# Fitting a helical minibinder to a Bacteroidota mRNA interferase

This site on an mRNA interferase from Bacteroidota poses a mixed chemical problem. Its exposed methionines, aliphatic side chains and aromatic rings offer greasy surface to bury, but they lie among lysines, arginines and acidic groups that need either water or a polar partner. The starting binder, 66 residues long, met this surface with two helices and an acidic N-terminal loop. All structures and outcomes here came from a structure prediction model, and real binding may differ.

Target sequence: MVNKIRQYDIYWISLDPIIGSEMAKIRPCVVVSPNEMNQFLRTVVIIPITSTLKDYPWRINCTISGRNGSVATDQIKAIDTSRIGKKVGMLLTKEIELLKEVIQKMLID

Starting binder: EIDFDDDDDFDAEEAINNIREIIRLLRRALRLMKSNGISAASIRRVIKFIRFFEKMLRFYERRRRQ

Predicted complex (target, then binder):
Amino acid sequence: MVNKIRQYDIYWISLDPIIGSEMAKIRPCVVVSPNEMNQFLRTVVIIPITSTLKDYPWRINCTISGRNGSVATDQIKAIDTSRIGKKVGMLLTKEIELLKEVIQKMLID
Amino acid sequence: EIDFDDDDDFDAEEAINNIREIIRLLRRALRLMKSNGISAASIRRVIKFIRFFEKMLRFYERRRRQ
């Protein structure tokens, strides 16, 4: 079950199964924890992707399944792997580089 | 097609709480890795990950005041 959870892959993840529709609470999220952790632990660190594109400097624009999205680094969280559903895709190399640059800029100060 | 959760406003308190939870979980994982004889190289990578989140925590704590 926890096999094949790879860093920078995007999955449908159940973040908050609140009343109403469980499908409305499933969000695309990119895994950012290192693969050493992903293979060993039942917890991964993810960043949700939102459909709203805002100009926050800590958010990265991306494309998932042909649609525009925003990697909302400010919403980073840890989740149990039991919440991970179907793979959507993976971040493009340029998107990964931008994400690393944004994160590093946050840490330099 | 599933609608995304579009709560996209920055919330410093939520970010801080999430990062503190991440650090707590990573420290627990680190203790388990050490107890199970996981390689020093793997342990060092997790330590770097913890330090990354500690710096991110300080970044958001400064932003909370603004």
């Amino acid at each position: 079950m926890v096999n094949k959870i790879r860093q920078y892959d995007i999955y449908w993840i159940s973040l908050d199964p609140i009343i109403g529709s469980e499908m409305a609470k499933i969000r695309p999220c990119v895994v950012v924890s290192p693969n050493e952790m992903n293979q060993f632990l039942r917890t991964v660190v993810i960043i949700p992707i939102t459909s709203t594109l805002k100009d926050y400097p800590w958010r990265i624009n991306c494309t998932i399944s042909g649609r525009n999205g925003s990697v909302a680094t400010d919403q980073i969280k840890a989740i149990d792997t039991s919440r991970i559903g179907k793979k959507v895709g993976m971040l493009l190399t340029k998107e990964i580089e931008l994400l690393k640059e944004v994160i590093q800029k946050m840490l330099i100060d | 097609e599933i609608d995304f959760d579009d709560d996209d406003d920055f919330d410093a308190e939520e970010a801080i709480n999430n990062i503190r939870e991440i650090i707590r979980l990573l420290r627990r994982a680190l203790r388990l890795m050490k107890s199970n004889g996981i390689s020093a190289a793997s342990i060092r990578r997790v330590i770097k990950f913890i330090r990354f989140f500690e710096k991110m925590l300080r970044f958001y704590e400064r932003r909370r005041r603004q």

Each variant was built on the best design so far, called the reference, and compared with it.

## Glutamate 1 to aspartate and aspartate 8 to glutamate

Changing glutamate 1 to aspartate and aspartate 8 to glutamate, both in the N-terminal loop, left the ranking about level. The shorter Asp1 lost the salt bridge to target Arg67. Glu8 kept the hydrogen bond to target Arg59, which ran through the binder's backbone and so did not require a particular side chain.

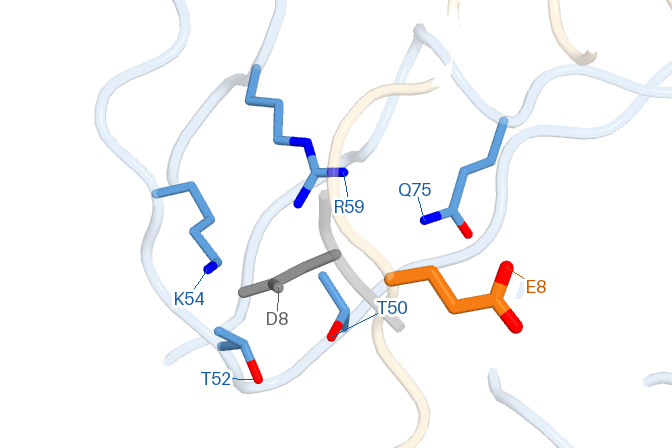
Aspartate 8 to glutamate near target Thr50, Thr52, Lys54, Arg59 and Gln75, with the old side chain gray, the new one orange and the target's residues blue. Throughout, dashed lines are the polar contacts of just the one model drawn; the discussion ignores those that don't recur across predictions.

## Phenylalanine 4 to isoleucine

Phenylalanine 4 to isoleucine ranked about the same as the reference. The ring in this loop had rested against target Pro28, Thr50 and Ser51, whereas isoleucine only grazed Ser51. Those ring contacts apparently contributed little.

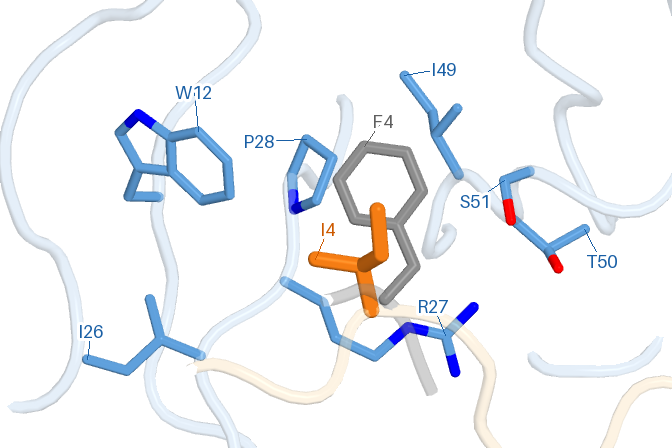
Phenylalanine 4 to isoleucine, with target residues including Pro28, Thr50 and Ser51.

## Isoleucine 38 to aspartate and phenylalanine 59 to tryptophan

Isoleucine 38 to aspartate, between the helices, and phenylalanine 59 to tryptophan, in the second helix, together made no real difference to the ranking. Asp38 still lay against target Phe40. The larger indole kept the contact with target Met106 and also reached Trp58, while binder Asn18 gained a hydrogen bond to the backbone of target Ile76. Any gain may have been offset by putting a charge beside Phe40.

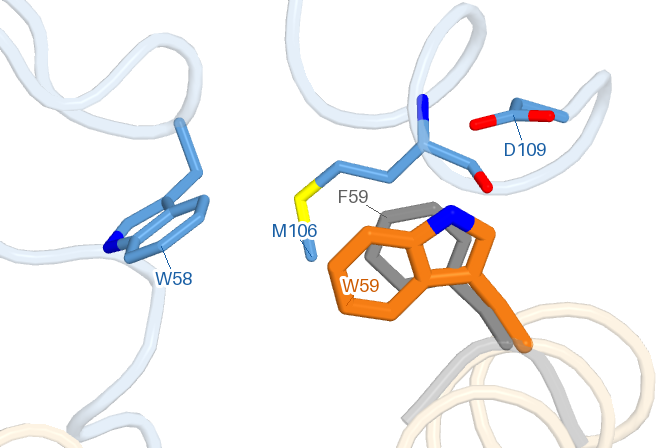
Phenylalanine 59 to tryptophan beside target Trp58, Met106 and Asp109.

## Phenylalanine 4 to leucine

With phenylalanine 4 changed to leucine, the ranking again held steady. Like isoleucine, leucine gave up the ring's contacts and merely brushed target Ser51, further evidence that this position did not need an aromatic residue.

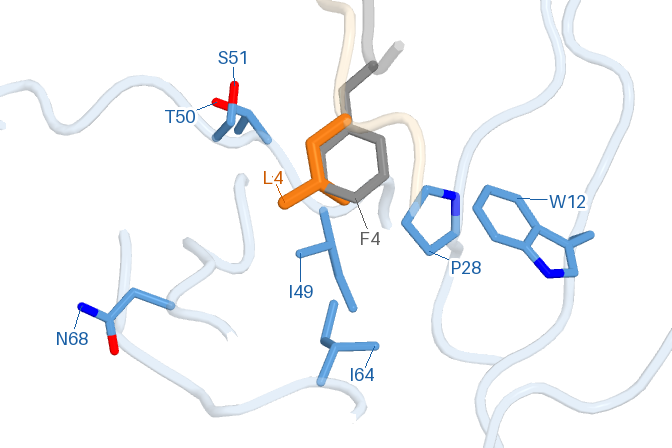
Phenylalanine 4 to leucine, with target residues including Trp12, Pro28, Thr50 and Ser51.

## Aspartate 5 to proline and phenylalanine 59 to tryptophan

Aspartate 5 to proline, paired with phenylalanine 59 to tryptophan, ranked level with the reference. Asp5 had hardly engaged the target, but proline sat against target Arg27 and its backbone hydrogen-bonded to Thr50 and Ser51. Trp59 touched target Trp58 in place of Met106. Meanwhile binder Asp8 lost its bond to target Arg59, and Asn18 left target Lys77. Contacts seem to have been traded without net benefit.

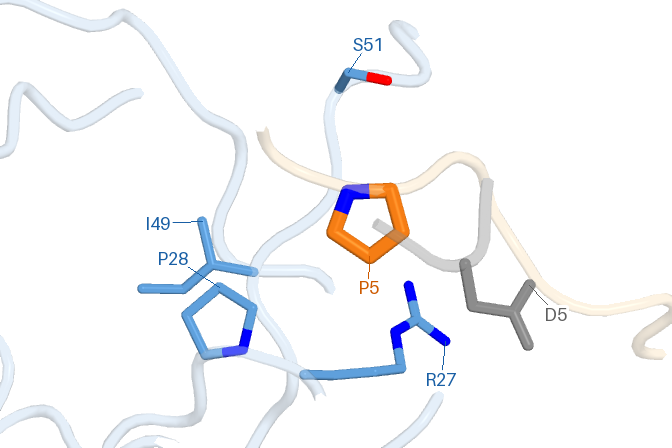
Aspartate 5 to proline near target Arg27, Pro28, Ile49 and Ser51.

## Arginine 63 to valine

Arginine 63 to valine, near the end of the second helix, ranked better and became the reference. Arginine had made no lasting contact, while valine settled against target Trp58. Binder Tyr60 also gained contact with Trp58, and Phe53 with target Val45. A compact hydrophobic group probably covered the indole better than a long, mobile, charged one.

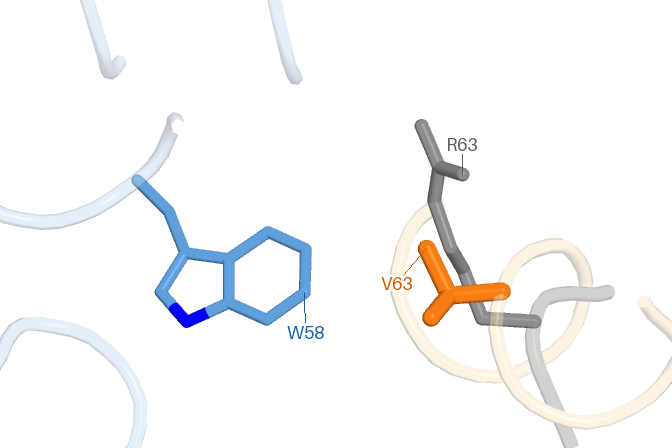
Arginine 63 to valine beside target Trp58.

## Asparagine 18 to glutamate

The variant changing asparagine 18 to glutamate, in the first helix, ranked lower. Asparagine had lain against target Lys77, but glutamate only skimmed Ile76 and Lys77 and formed no salt bridge. Binder Tyr60 also lost contact with target Met106, although Ser42 and Phe49 gained contacts. A nearby lysine does not guarantee an ion pair, and the longer, charged side chain may simply have fitted less well.

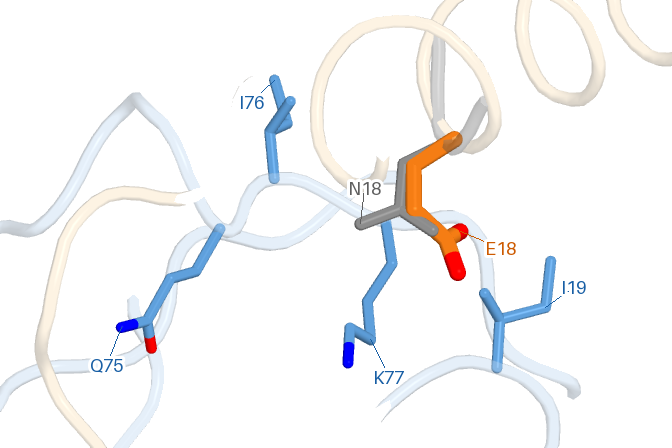
Asparagine 18 to glutamate near target Ile19, Gln75, Ile76 and Lys77.

## Tyrosine 60 to phenylalanine

Tyrosine 60 to phenylalanine was predicted to bind better, and the edit was carried forward. This second-helix ring kept its contacts with target Trp58, Asp74 and Met106, losing only the hydrogen bond to the Asp74 backbone. Plausibly that bond had not repaid the cost of stripping water from the hydroxyl in largely hydrophobic surroundings.

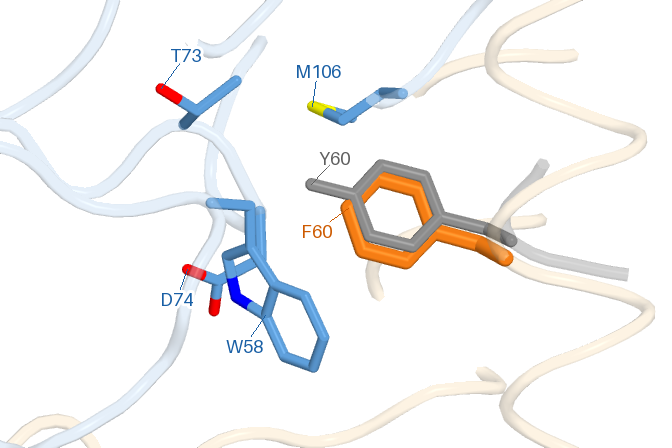
Tyrosine 60 to phenylalanine among target Trp58, Thr73, Asp74 and Met106.

## Leucine 25 to tyrosine and phenylalanine 59 to tyrosine

Leucine 25 to tyrosine, in the first helix, combined with phenylalanine 59 to tyrosine, ranked much like the reference. Tyr25 made firmer contact with target Thr43 than leucine had. Phe59 by now touched both target Trp58 and Met106, and Tyr59 did the same, so the extra hydroxyl appeared to be accommodated.

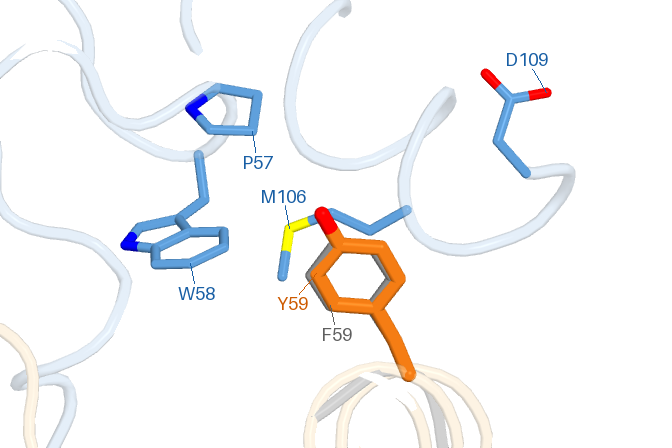
Phenylalanine 59 to tyrosine near target Pro57, Trp58, Met106 and Asp109.

## Glutamate 1 to aspartate and phenylalanine 52 to aspartate

Glutamate 1 to aspartate together with phenylalanine 52 to aspartate ranked higher, and both edits entered the reference. Neither residue at position 1 held a stable contact in this comparison. In the second helix, Phe52 had covered target Ile103 and Leu107, while aspartate touched only Leu107. Binder Asp6 and Asp8 also lost contacts, with target Thr52 and Gln75 respectively. These losses do not explain the improvement, and neither edit was tested alone.

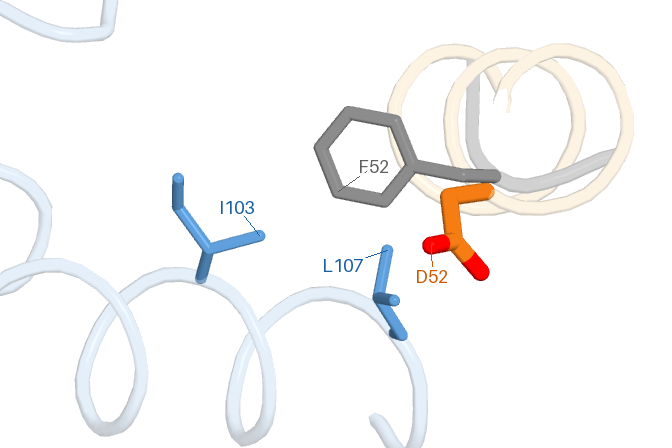
Phenylalanine 52 to aspartate beside target Ile103 and Leu107.

## Isoleucine 2 to tryptophan and aspartate 8 to serine

The ranking was essentially unchanged by isoleucine 2 to tryptophan with aspartate 8 to serine. Trp2 kept the contact with target Trp12 and spread onto Ile64, Ser65 and Arg67. Ser8 retained the backbone bond to target Arg59 but lost the hydrogen bond to Thr52, and binder Asp9 lost its bond to target Tyr56. Added surface may have balanced the lost polar contacts.

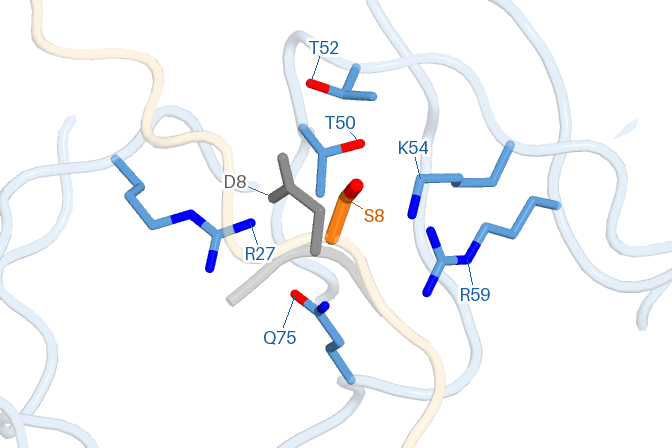
Aspartate 8 to serine, with target residues including Thr50, Thr52, Lys54 and Arg59.

## Phenylalanine 59 to leucine

Phenylalanine 59 to leucine ranked far worse. Leucine still reached target Met106 but no longer Trp58. The losses spread, as binder Met56 left target Met106, Asp52 left Leu107, and Asn18 left Lys77. Since variants carrying tryptophan or tyrosine here had held their rank, the position probably needed a broad aromatic ring to seat the helix, with hydrophobicity alone being insufficient.

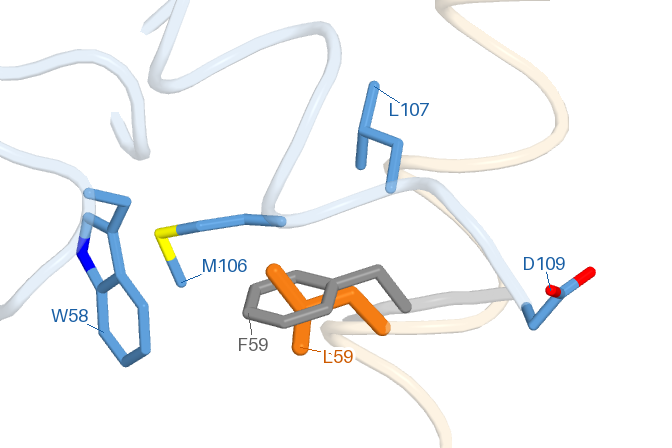
Phenylalanine 59 to leucine near target Trp58, Met106, Leu107 and Asp109.

## Phenylalanine 4 to aspartate and lysine 55 to arginine

Changing phenylalanine 4 to aspartate and lysine 55 to arginine gave a lower-ranking design. Asp4 kept none of the ring's contacts, and binder Asp9 lost its hydrogen bond to target Tyr56. In the second helix, Arg55 lay against target Leu107 as lysine had. This pair alone could not show which edit was responsible.

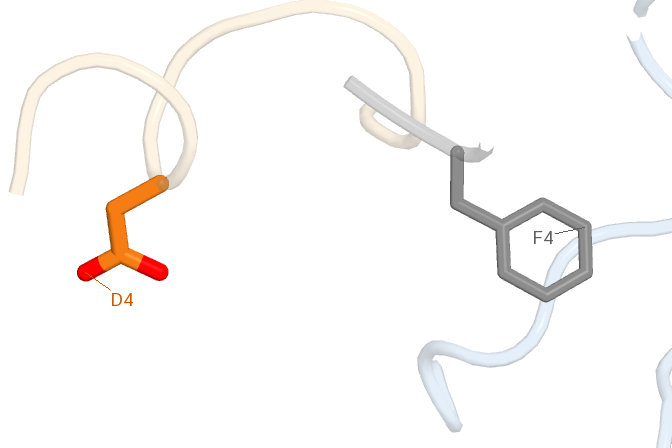
Phenylalanine 4 to aspartate, with the old binder laid onto the new pose and no target residue close enough to draw.

## Aspartate 52 to asparagine and phenylalanine 59 to proline

Aspartate 52 to asparagine with phenylalanine 59 to proline was predicted to bind far worse. Asn52 preserved the contact with target Leu107. Pro59 touched target Met106, but both it and binder Val63 lost Trp58. Proline removes the ring and also a backbone hydrogen-bond donor within the helix, making it the likelier cause, though the edits were not separated.

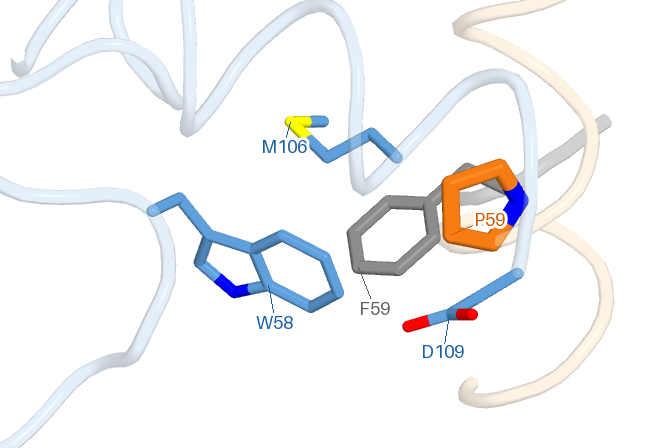
Phenylalanine 59 to proline near target Trp58, Met106 and Asp109.

## Leucine 25 to phenylalanine

Leucine 25 to phenylalanine ranked on a par with the reference. Where leucine had only grazed target Thr43 and Ala78, the ring met Met37, Leu41 and Thr43. As in the variant carrying tyrosine, there was room for bulk but no evident reward.

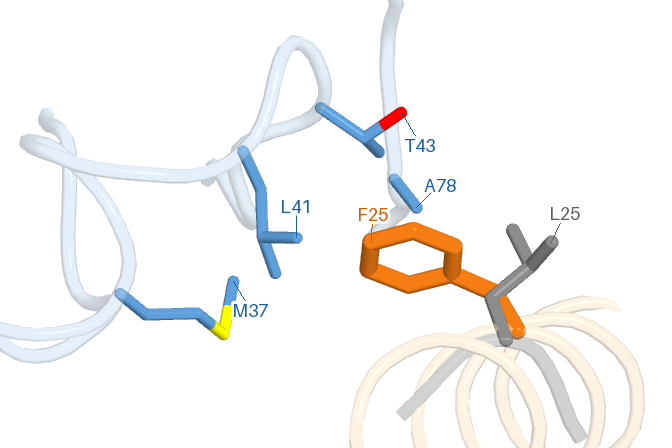
Leucine 25 to phenylalanine among target Met37, Leu41, Thr43 and Ala78.

## Lysine 55 to arginine

On its own, lysine 55 to arginine ranked worse. Both side chains lay against target Leu107, so the contacts offer no clear explanation, although the broad guanidinium may suit that hydrophobic neighbour less well. This edit could therefore account for the earlier decline when it accompanied Asp4.

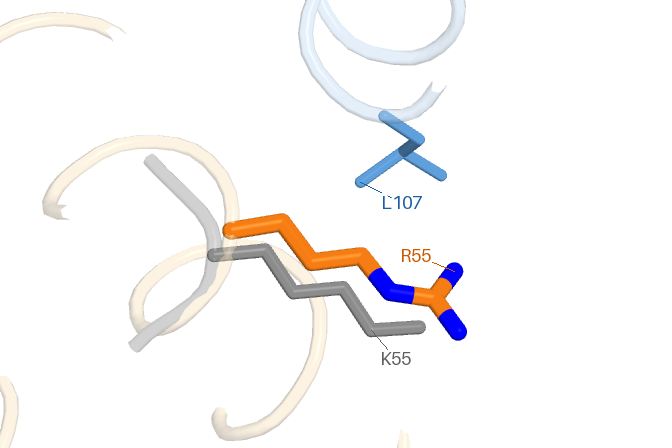
Lysine 55 to arginine beside target Leu107.

## Leucine 32 to phenylalanine

Leucine 32 to phenylalanine, late in the first helix, scarcely moved the ranking. The side chain exchanged target Phe40 for Leu41, apparently swapping one hydrophobic contact for another of similar value.

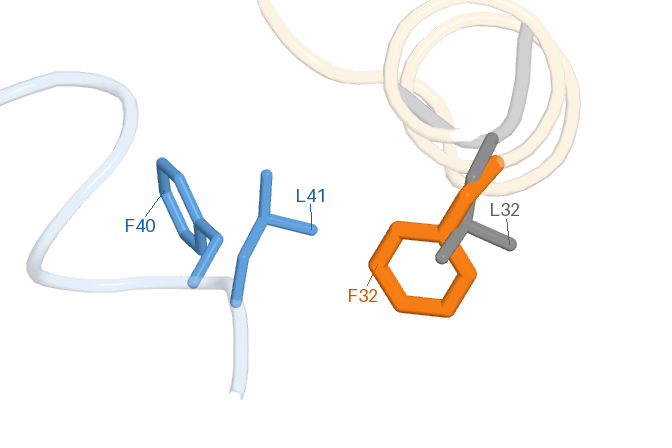
Leucine 32 to phenylalanine beside target Phe40 and Leu41.

## The resulting design and what the target asks of a binder

The best design carried glutamate 1 to aspartate, phenylalanine 52 to aspartate, tyrosine 60 to phenylalanine and arginine 63 to valine. It ranked far higher than the start, and its interface was predicted with confidence.

Final binder: DIDFDDDDDFDAEEAINNIREIIRLLRRALRLMKSNGISAASIRRVIKFIRDFEKMLRFFERVRRQ

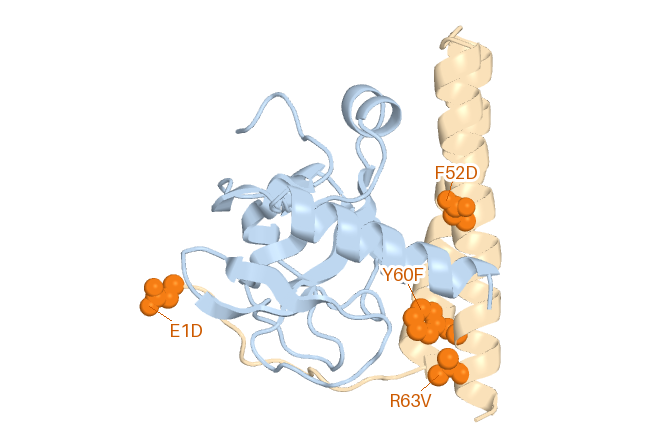
The whole final complex, with the target pale blue, the binder pale orange and the side chains that differ from the start shown as orange spheres.

Above all, the predictions favored a hydrophobic cluster on the second helix, covering target Trp58 and Met106. It called for an aromatic ring at binder position 59, phenylalanine over tyrosine at 60, and a small nonpolar residue such as valine at 63. Beside target Leu107, lysine was preferred to arginine at 55, and aspartate was acceptable at 52.

Binder Ile22, Leu26, Met33, Phe49, Phe53 and Met56 extended the modelled hydrophobic interface across target Met37, Phe40, Val45 and Ile76, though they were never varied. Around it, binder Asp3, Asp6, Asp9 and Arg45 formed salt bridges with target Lys25, Arg27, Lys54 and Glu36, respectively. The N-terminal loop tolerated many substitutions, and extra bulk at 25 or 32 brought no gain. The predictions argued against glutamate at 18, arginine at 55 and, most strongly, giving up the aromatic ring at 59.